Biochemist: The target is a DUF479 domain-containing protein from Ahniella, possibly just one domain of it: MNHLAHFWLADADPLHRLGVALGDFWRGSVPSEWPQPLREGLAWHRRVDSLTDSHTAVVEARNRFVPPYRRYAGILLDMWCDHALARGFGERTGLDLEQFSSTYLADLRMAMGQVENWMPWPDHFLKFVAWLERDAVLPAYAAPDTIERTLAGIGRRLQRDNPLHEAWPILADRASELDDLAWIVLQDLDRGHRPGRMT

The starting binder is a nanobody, numbered sequentially along its chain: QVQLQESGGGLVQPGGSLRLSCAASGSTVSTYIMGWYRQPPGKQREWVATITVGGNTYYADSVKGRFAISRDNAKNTVYLQMNDLKPEDTAVYYCNAFRFGAFSWGQGTQVTVSS

Modelled complex:
Amino acid sequence: MNHLAHFWLADADPLHRLGVALGDFWRGSVPSEWPQPLREGLAWHRRVDSLTDSHTAVVEARNRFVPPYRRYAGILLDMWCDHALARGFGERTGLDLEQFSSTYLADLRMAMGQVENWMPWPDHFLKFVAWLERDAVLPAYAAPDTIERTLAGIGRRLQRDNPLHEAWPILADRASELDDLAWIVLQDLDRGHRPGRMT
Amino acid sequence: QVQLQESGGGLVQPGGSLRLSCAASGSTVSTYIMGWYRQPPGKQREWVATITVGGNTYYADSVKGRFAISRDNAKNTVYLQMNDLKPEDTAVYYCNAFRFGAFSWGQGTQVTVSS
């Protein structure tokens, strides 16, 4: 799952939202001294990724990528999930994506203020939050150009020569399948795996 | 529907070279992701090389530096230049075209590297 999907699956508590946002940045075990919602948010982020990676439909969809793209299928599917979620957000959730994104970022800032005196912020996290705010990144995932630029950026940071900068056509050829996959996985995770949820 | 026919296989000594050709008909190779795969005796088919629509080339680690994929749009043909051949390169080599989530395969050409 990429950023928007993680934020959508998060509980509304500001500390939980912060914990979810930290999931790509925090290394190692979740500190026991953290407030419980913060701990649960980070653990939920990691559980969402684990459940996604083991989802039968996701495994099958990864296997249908061809080399050289197959090695990067996880990155490709995660990015497409945010693209599908952004494009279908209003219809599928009943919420406005820009409003949801604004509220999430405001809650992040509130929670960051609550913990700022003791939180050893992970490398790049503060820059990440500023980037989300400055560029309205989450709503922008609805645009193909944003997906293409993001994949190219990821590709430049990897050590291995890779085709991420030219992956858009591979995804676009499967758009209907990958949209359906994204919503199946999002619905499964929302129903039975969120903290405190009784199914 | 693209049809693919491989040629250029044969028997070669270790250290030798071969050039495989994949002639396409029914559609233009430049609109496909074109690849070479191989099936060694008793093993599963494995990826060897790819040339993308944009002309970028990618290789399996086992052949990198020894093999080169290329495309001639005027002849509607994809090539695999194989240099410094080793006994483990012995396989049936298949040309492949990928588009719209689906493969089209050639019939294969045998390459045998034997001292």
């Amino acid at each position: 799952m990429n950023h928007l999907a993680h934020f959508w699956l998060a509980d509304a508590d500001p500390l939980h939202r912060l914990g979810v946002a930290l999931g790509d940045f925090w290394r190692g075990s979740v500190p026991s001294e953290w407030p419980q919602p913060l701990r649960e948010g980070l653990a939920w982020h990691r559980r969402v990724d684990s459940l996604t990676d083991s989802h039968t439909a996701v495994v099958e969809a990864r296997n249908r990528f061809v080399p050289p793209y197959r090695r990067y299928a996880g990155i490709l599917l995660d990015m497409w999930c945010d693209h599908a979620l952004a494009r279908g957000f209003g219809e599928r959730t009943g919420l406005d994506l820009e409003q949801f994104s604004s509220t999430y970022l405001a809650d992040l800032r509130m929670a960051m203020g609550q913990v700022e005196n003791w939180m050893p912020w992970p490398d790049h996290f503060l820059k990440f939050v500023a980037w989300l705010e400055r560029d309205a990144v989450l709503p922008a995932y609805a645009a193909p150009d944003t997906i293409e630029r993001t994949l190219a950026g990821i590709g430049r940071r990897l050590q291995r020569d890779n085709p991420l900068h030219e992956a858009w056509p591979i995804l676009a050829d499967r758009a209907s399948e990958l949209d359906d996959l994204a919503w199946i996985v999002l619905q499964d995770l929302d129903r039975g795996h969120r903290p405190g949820r009784m199914t | 529907q693209v049809q693919l026919q491989e040629s250029g296989g044969g028997l070669v000594q270790p250290g030798g070279s071969l050039r495989l050709s994949c002639a396409a008909s029914g559609s233009t190779v430049s609109t496909y992701i074109m690849g070479w795969y191989r099936q060694p005796p008793g093993k599963q088919r494995e990826w060897v090389a790819t040339i993308t629509v944009g002309g970028n080339t990618y290789y399996a680690d086992s052949v990198k530096g020894r093999f080169a994929i290329s495309r001639d749009n005027a002849k509607n043909t994809v090539y695999l230049q194989m240099n410094d051949l080793k006994p483990e390169d012995t396989a049936v080599y298949y040309c492949n075209a990928f588009r719209f989530g689906a493969f089209s395969w050639g019939q294969g050409t045998q390459v045998t590297v034997s001292s």

How does it sit?

Structural biologist: The binder's CDR2 lies against the target's Pro68 and a loop carrying Asn162, Pro163 and Glu166. Its CDR3 reaches the target's Val66, Ile170 and Asp173, while Ile33 in CDR1 meets Tyr69 and Ile170. From the framework, Trp47 covers the target's Pro67 and Pro68, and Asp61 forms a salt bridge with Arg160. All structures and outcomes here are computed, not measured in an assay.

Biochemist: The binder's Tyr58, in CDR2, packs against Pro68, Asn162 and Pro163 and hydrogen-bonds to Glu166. Is Tyr58Met predicted to bind more tightly or more loosely?

Structural biologist: Far more loosely, with no reliable pose. Methionine is hydrophobic, but probably cannot replace a flat ring against prolines or a hydroxyl beside a carboxylate.

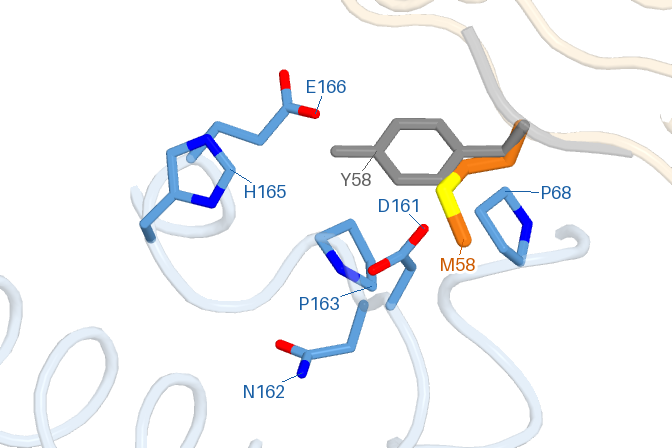
Tyr58Met near Pro68, Pro163 and Glu166, with the old side chain gray, the new one orange and target residues blue. Dashes in these pictures mark polar contacts in a single prediction; the text goes by what most predictions agree on, which may be fewer bonds.

Biochemist: In Gly54Ile/Gly101Ser, the CDR2 glycine grazes the target's Glu166 and the CDR3 glycine grazes Arg64. Gain, loss or neutral?

Structural biologist: A predicted gain, making this the baseline, the best design so far. Ile54 packs against Glu166, and Ser101 hydrogen-bonds to Asp173 through backbone and side chain. Either substitution could be responsible.

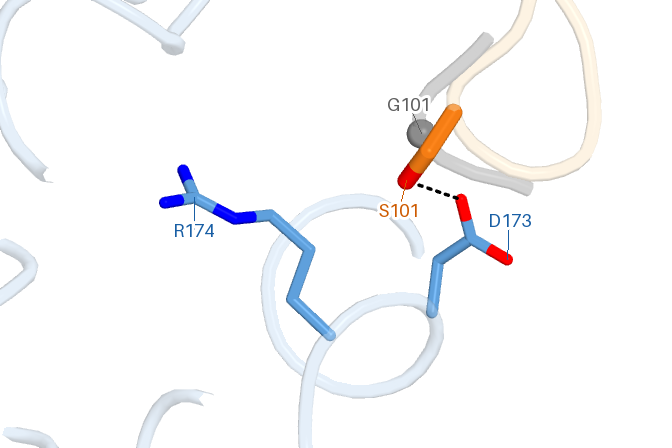
Gly101Ser near the target's Asp173 and Arg174.

Biochemist: The binder's Thr52, in CDR2, touches and hydrogen-bonds to Glu166. Does predicted binding go down with Thr52Tyr?

Structural biologist: Yes, steeply, and the pose becomes uncertain. Tyrosine keeps a hydroxyl, but its ring is probably too bulky here.

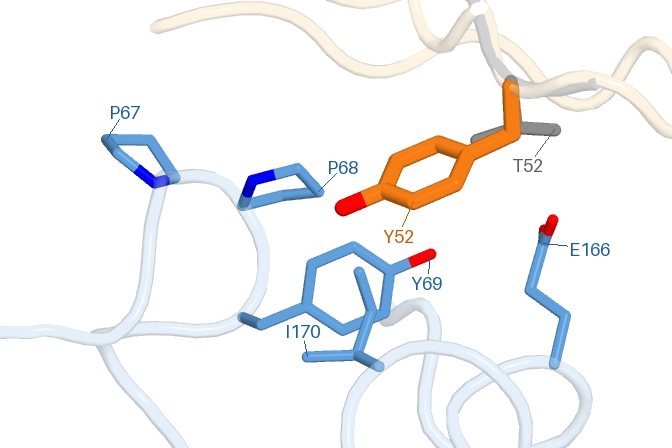
Thr52Tyr laid onto the earlier design's pose, near the target's Pro68, Tyr69 and Glu166.

Biochemist: Tyr58 still rests on the target's Pro68, Asn162 and Pro163 and bonds to Glu166. True or false: Tyr58Ile weakens predicted binding.

Structural biologist: True, severely, with no dependable pose. Branched isoleucine does not rescue the position, suggesting that hydrophobicity alone is insufficient.

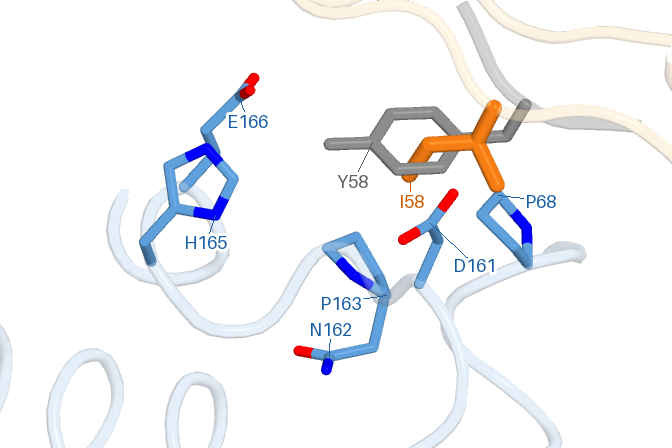
Tyr58Ile near the target's Pro68, Asn162, Pro163 and Glu166.

Biochemist: In the baseline, Phe98 of CDR3 packs against the target's Val66. Is Phe98Tyr tighter or looser?

Structural biologist: Tighter in the prediction, and it becomes the baseline. Tyr98 touches both Val66 and Ile170, perhaps covering this hydrophobic patch better. Its hydroxyl has no evident partner in this design.

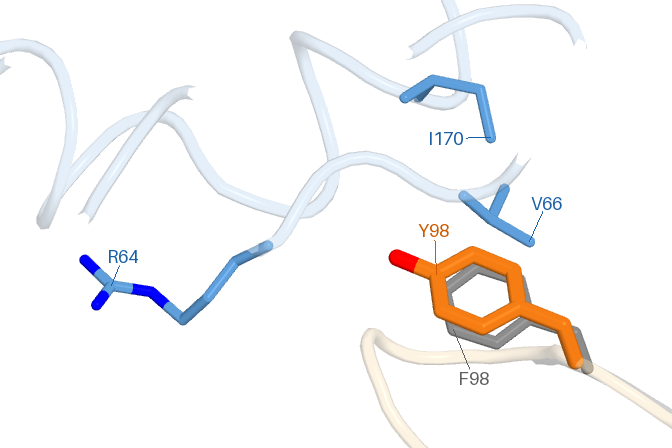
Phe98Tyr near the target's Arg64, Val66 and Ile170.

Biochemist: With Tyr98 on Val66 and Ile170, how would you label Tyr98Asn?

Structural biologist: A predicted loss. Asn98 only brushes Val66, and the binder's Ser101 loses its hydrogen bonds to Asp173. A small polar side chain probably leaves the patch poorly covered.

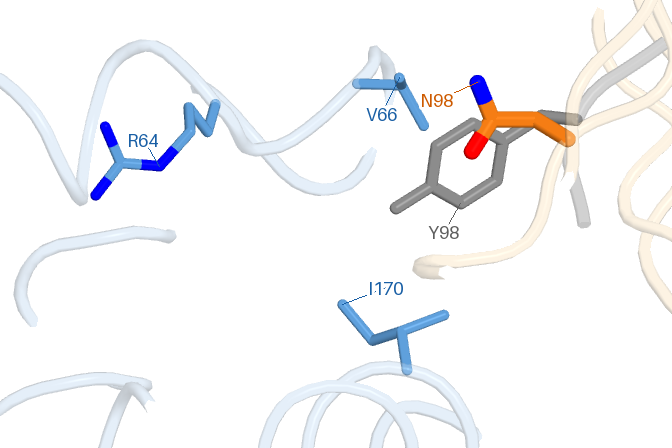
Tyr98Asn near the target's Arg64, Val66 and Ile170.

Biochemist: Tyr98His puts a different ring against those same residues. Does binding drop?

Structural biologist: Yes, the predicted drop is large. His98 keeps Val66 but not Ile170, and Ser101 loses its side-chain bond to Asp173. Histidine may be too small and polar, though the contacts do not explain why it fares worse than asparagine.

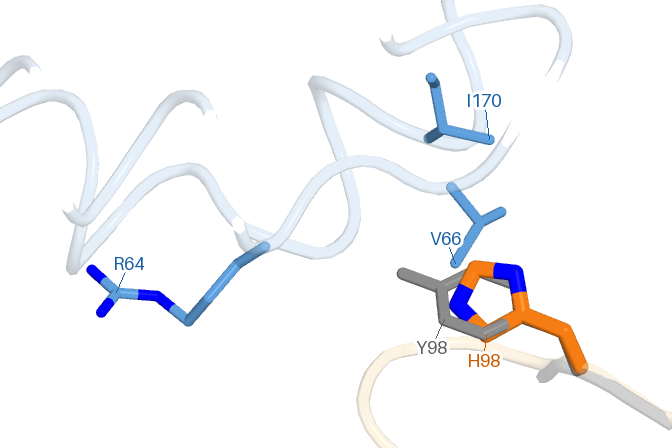
Tyr98His near the target's Arg64, Val66 and Ile170.

Biochemist: The binder's Thr50, in CDR2, hydrogen-bonds to the Pro67 backbone and packs against Pro68. True or false: Thr50Asn makes a weaker binder.

Structural biologist: True, it is predicted to be much weaker and cannot be placed with confidence. Asparagine can donate hydrogen bonds, but threonine's shorter reach and methyl group probably suit these prolines better.

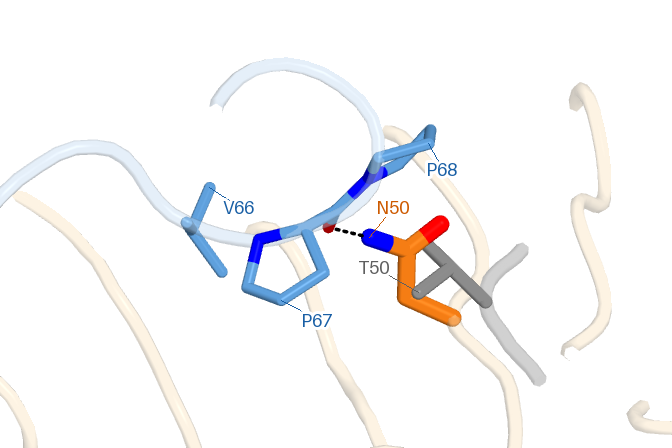
Thr50Asn near the target's Val66, Pro67 and Pro68.

Biochemist: Tyr58Gly/Phe100Ser replaces the tyrosine contacting Pro68, Asn162, Pro163 and Glu166, plus a CDR3 phenylalanine that skims Asp173. Tighter or looser?

Structural biologist: Much looser by prediction, without a settled pose. Losing Tyr58 could suffice, given its other replacements, but the effect of Ser100 cannot be separated.

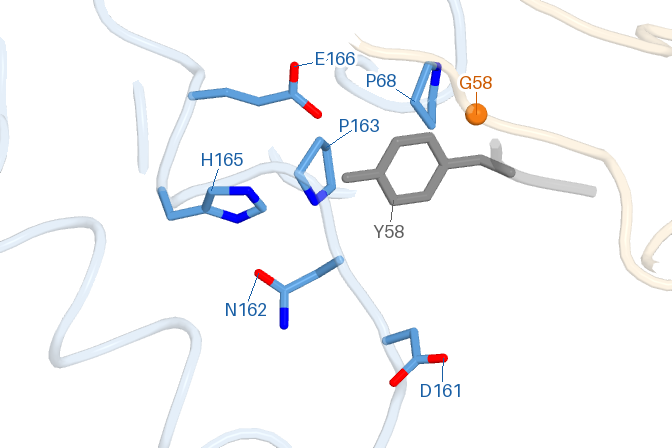
Tyr58Gly near the target's Pro68, Asn162, Pro163 and Glu166.

Biochemist: The binder's Ser101 hydrogen-bonds to Asp173. Is the reversion Ser101Gly a gain, a loss or neutral?

Structural biologist: A computed gain, and the new baseline. The Gly101 backbone bonds to the target's Arg64 instead. Tyr98 now packs against Arg64 and hydrogen-bonds to its backbone, while the binder's Ile33 reaches Val66. Glycine may let CDR3 settle closer. This also hints that Ile54 drove the earlier paired gain, although position 98 has changed since.

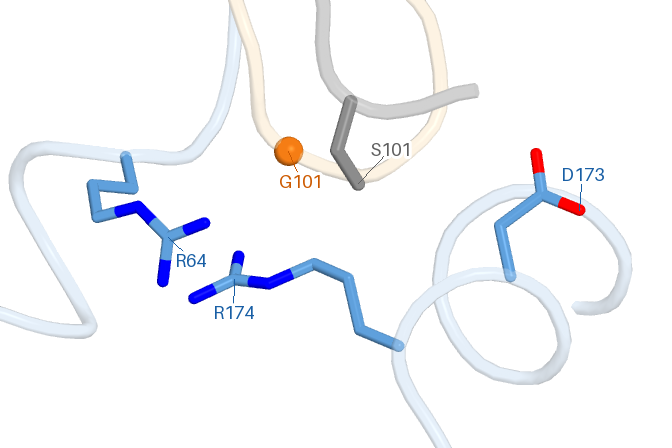
Ser101Gly near the target's Arg64, Asp173 and Arg174.

Biochemist: The binder's Ile33 touches Val66 and Tyr69, and Asn56 in CDR2 touches and hydrogen-bonds to Glu166. Does binding fall with Ile33Leu/Asn56Arg?

Structural biologist: Yes, it is predicted to fall sharply. Arg56 forms salt bridges with Asp161 and Glu166 and a hydrogen bond with His165. However, Leu33 loses Val66, and CDR3 loses packing, Tyr98 with the target's Phe65 and Phe103 with Arg64. The new charge pairs apparently do not compensate, but neither substitution can be blamed alone.

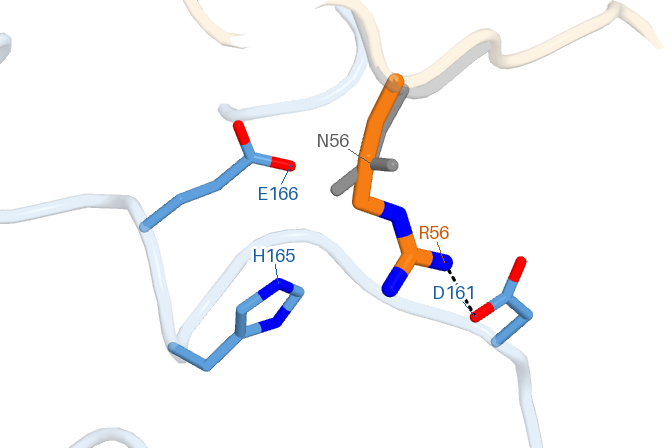
Asn56Arg near the target's Asp161, His165 and Glu166.

Biochemist: The binder's Thr31, in CDR1, has no consistent contact, and Phe100 now rests on Asp173. True or false: Thr31Asn/Phe100Tyr weakens binding.

Structural biologist: False, predicted binding barely shifts, so the baseline stays. Asn31 finds no regular partner and Tyr100 keeps the Asp173 contact. The binder's Thr52 also touches Tyr69, without evident benefit.

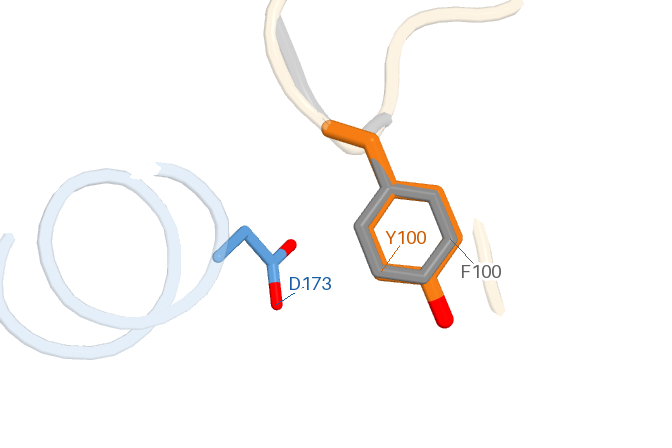
Phe100Tyr beside the target's Asp173.

Biochemist: Gly101 bonds through its backbone to the target's Arg64. Is Gly101Ala tighter or looser?

Structural biologist: Looser, according to the prediction. Ala101 only grazes Asp173 and Arg174, Tyr98 loses its hold on Arg64, and Ile33 leaves Val66. As with serine, even a small side chain seems to prevent the closer fit.

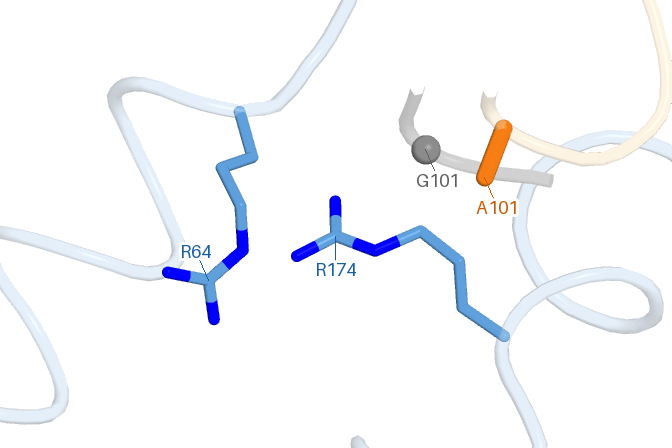
Gly101Ala near the target's Arg64 and Arg174.

Biochemist: How would you label Phe100Tyr alone, where the original ring lies on Asp173?

Structural biologist: Neutral in the prediction. Tyrosine makes the same contact, and its hydroxyl seems to add nothing.

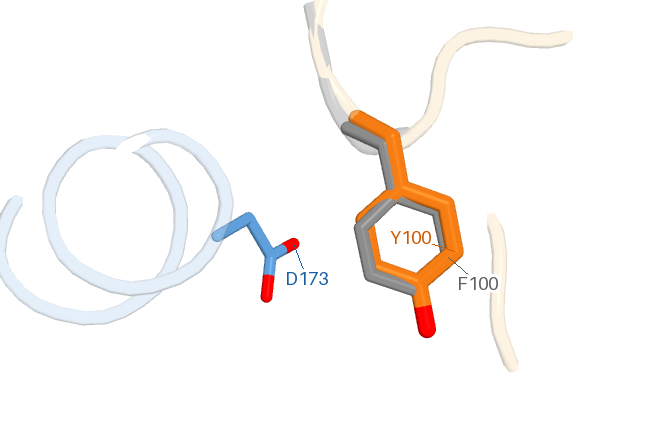
Phe100Tyr beside the target's Asp173.

Biochemist: Thr31 has no stable partner on the target. Does binding go down with Thr31Asn alone?

Structural biologist: No, it is predicted to stay level. Asn31 has none either, so the position probably lies outside the interface.

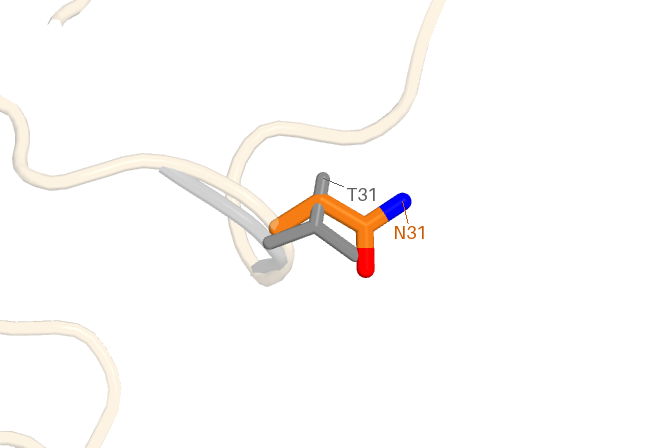
Thr31Asn, with no target residue close enough to draw.

Biochemist: Thr52 packs against and hydrogen-bonds to the target's Glu166. True or false: Thr52Asn weakens binding.

Structural biologist: False, computed binding hardly moves, and threonine stays. Asn52 hydrogen-bonds to Glu166 and Tyr69. The binder's Ile33 gains Ile170, while Tyr58 trades packing on Asn162 for Glu166. Unlike tyrosine, a compact polar residue seems to fit.

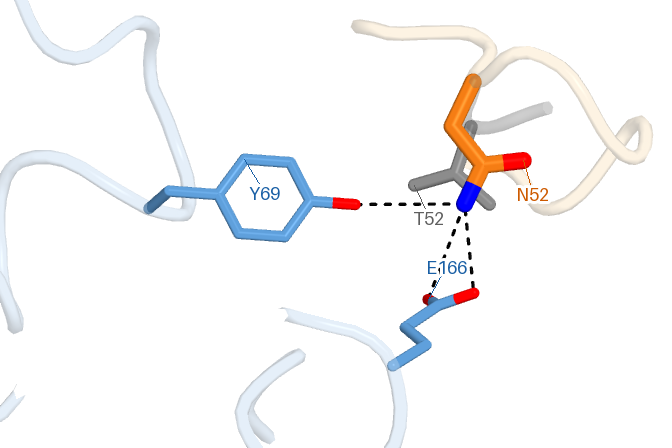
Thr52Asn near the target's Tyr69 and Glu166.

Biochemist: Which design is best overall?

Structural biologist: The one carrying Gly54Ile/Phe98Tyr, with Gly101 restored. It is predicted to bind far better than the start, with a confidently modelled interface: QVQLQESGGGLVQPGGSLRLSCAASGSTVSTYIMGWYRQPPGKQREWVATITVIGNTYYADSVKGRFAISRDNAKNTVYLQMNDLKPEDTAVYYCNAYRFGAFSWGQGTQVTVSS

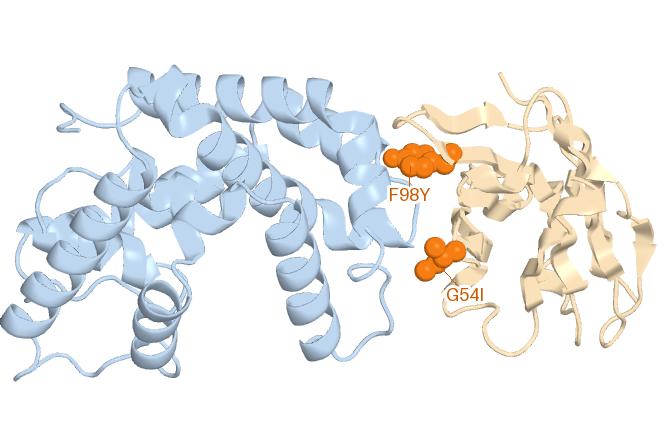
The final complex, with the target pale blue, the binder pale orange and side chains that differ from the start as orange spheres.

Biochemist: So what does this target want from a binder?

Structural biologist: The predictions favor a binder that holds both the stretch from Arg64 to Tyr69 and the loop around Glu166. In CDR2, that means Tyr58 for its ring and hydroxyl, Thr50 against the prolines, a compact hydrogen-bonding residue at 52, and probably isoleucine at 54. In CDR3, they favor tyrosine at 98, over Val66 and Arg64, with glycine at 101. Ile33 and Asn56 are best kept, though they are only changed together, and the contacts of Trp47, Asp61 and Phe103 remain untested. Position 31 tolerates asparagine, and 100 takes either phenylalanine or tyrosine.

They disfavor nonaromatic residues at 58, bulk at 52, asparagine at 50, smaller polar residues at 98, and even small side chains at 101 alongside Tyr98. Extra hydrogen bonds or salt bridges bring no predicted advantage here when packing around the target's Arg64 and Val66 is lost.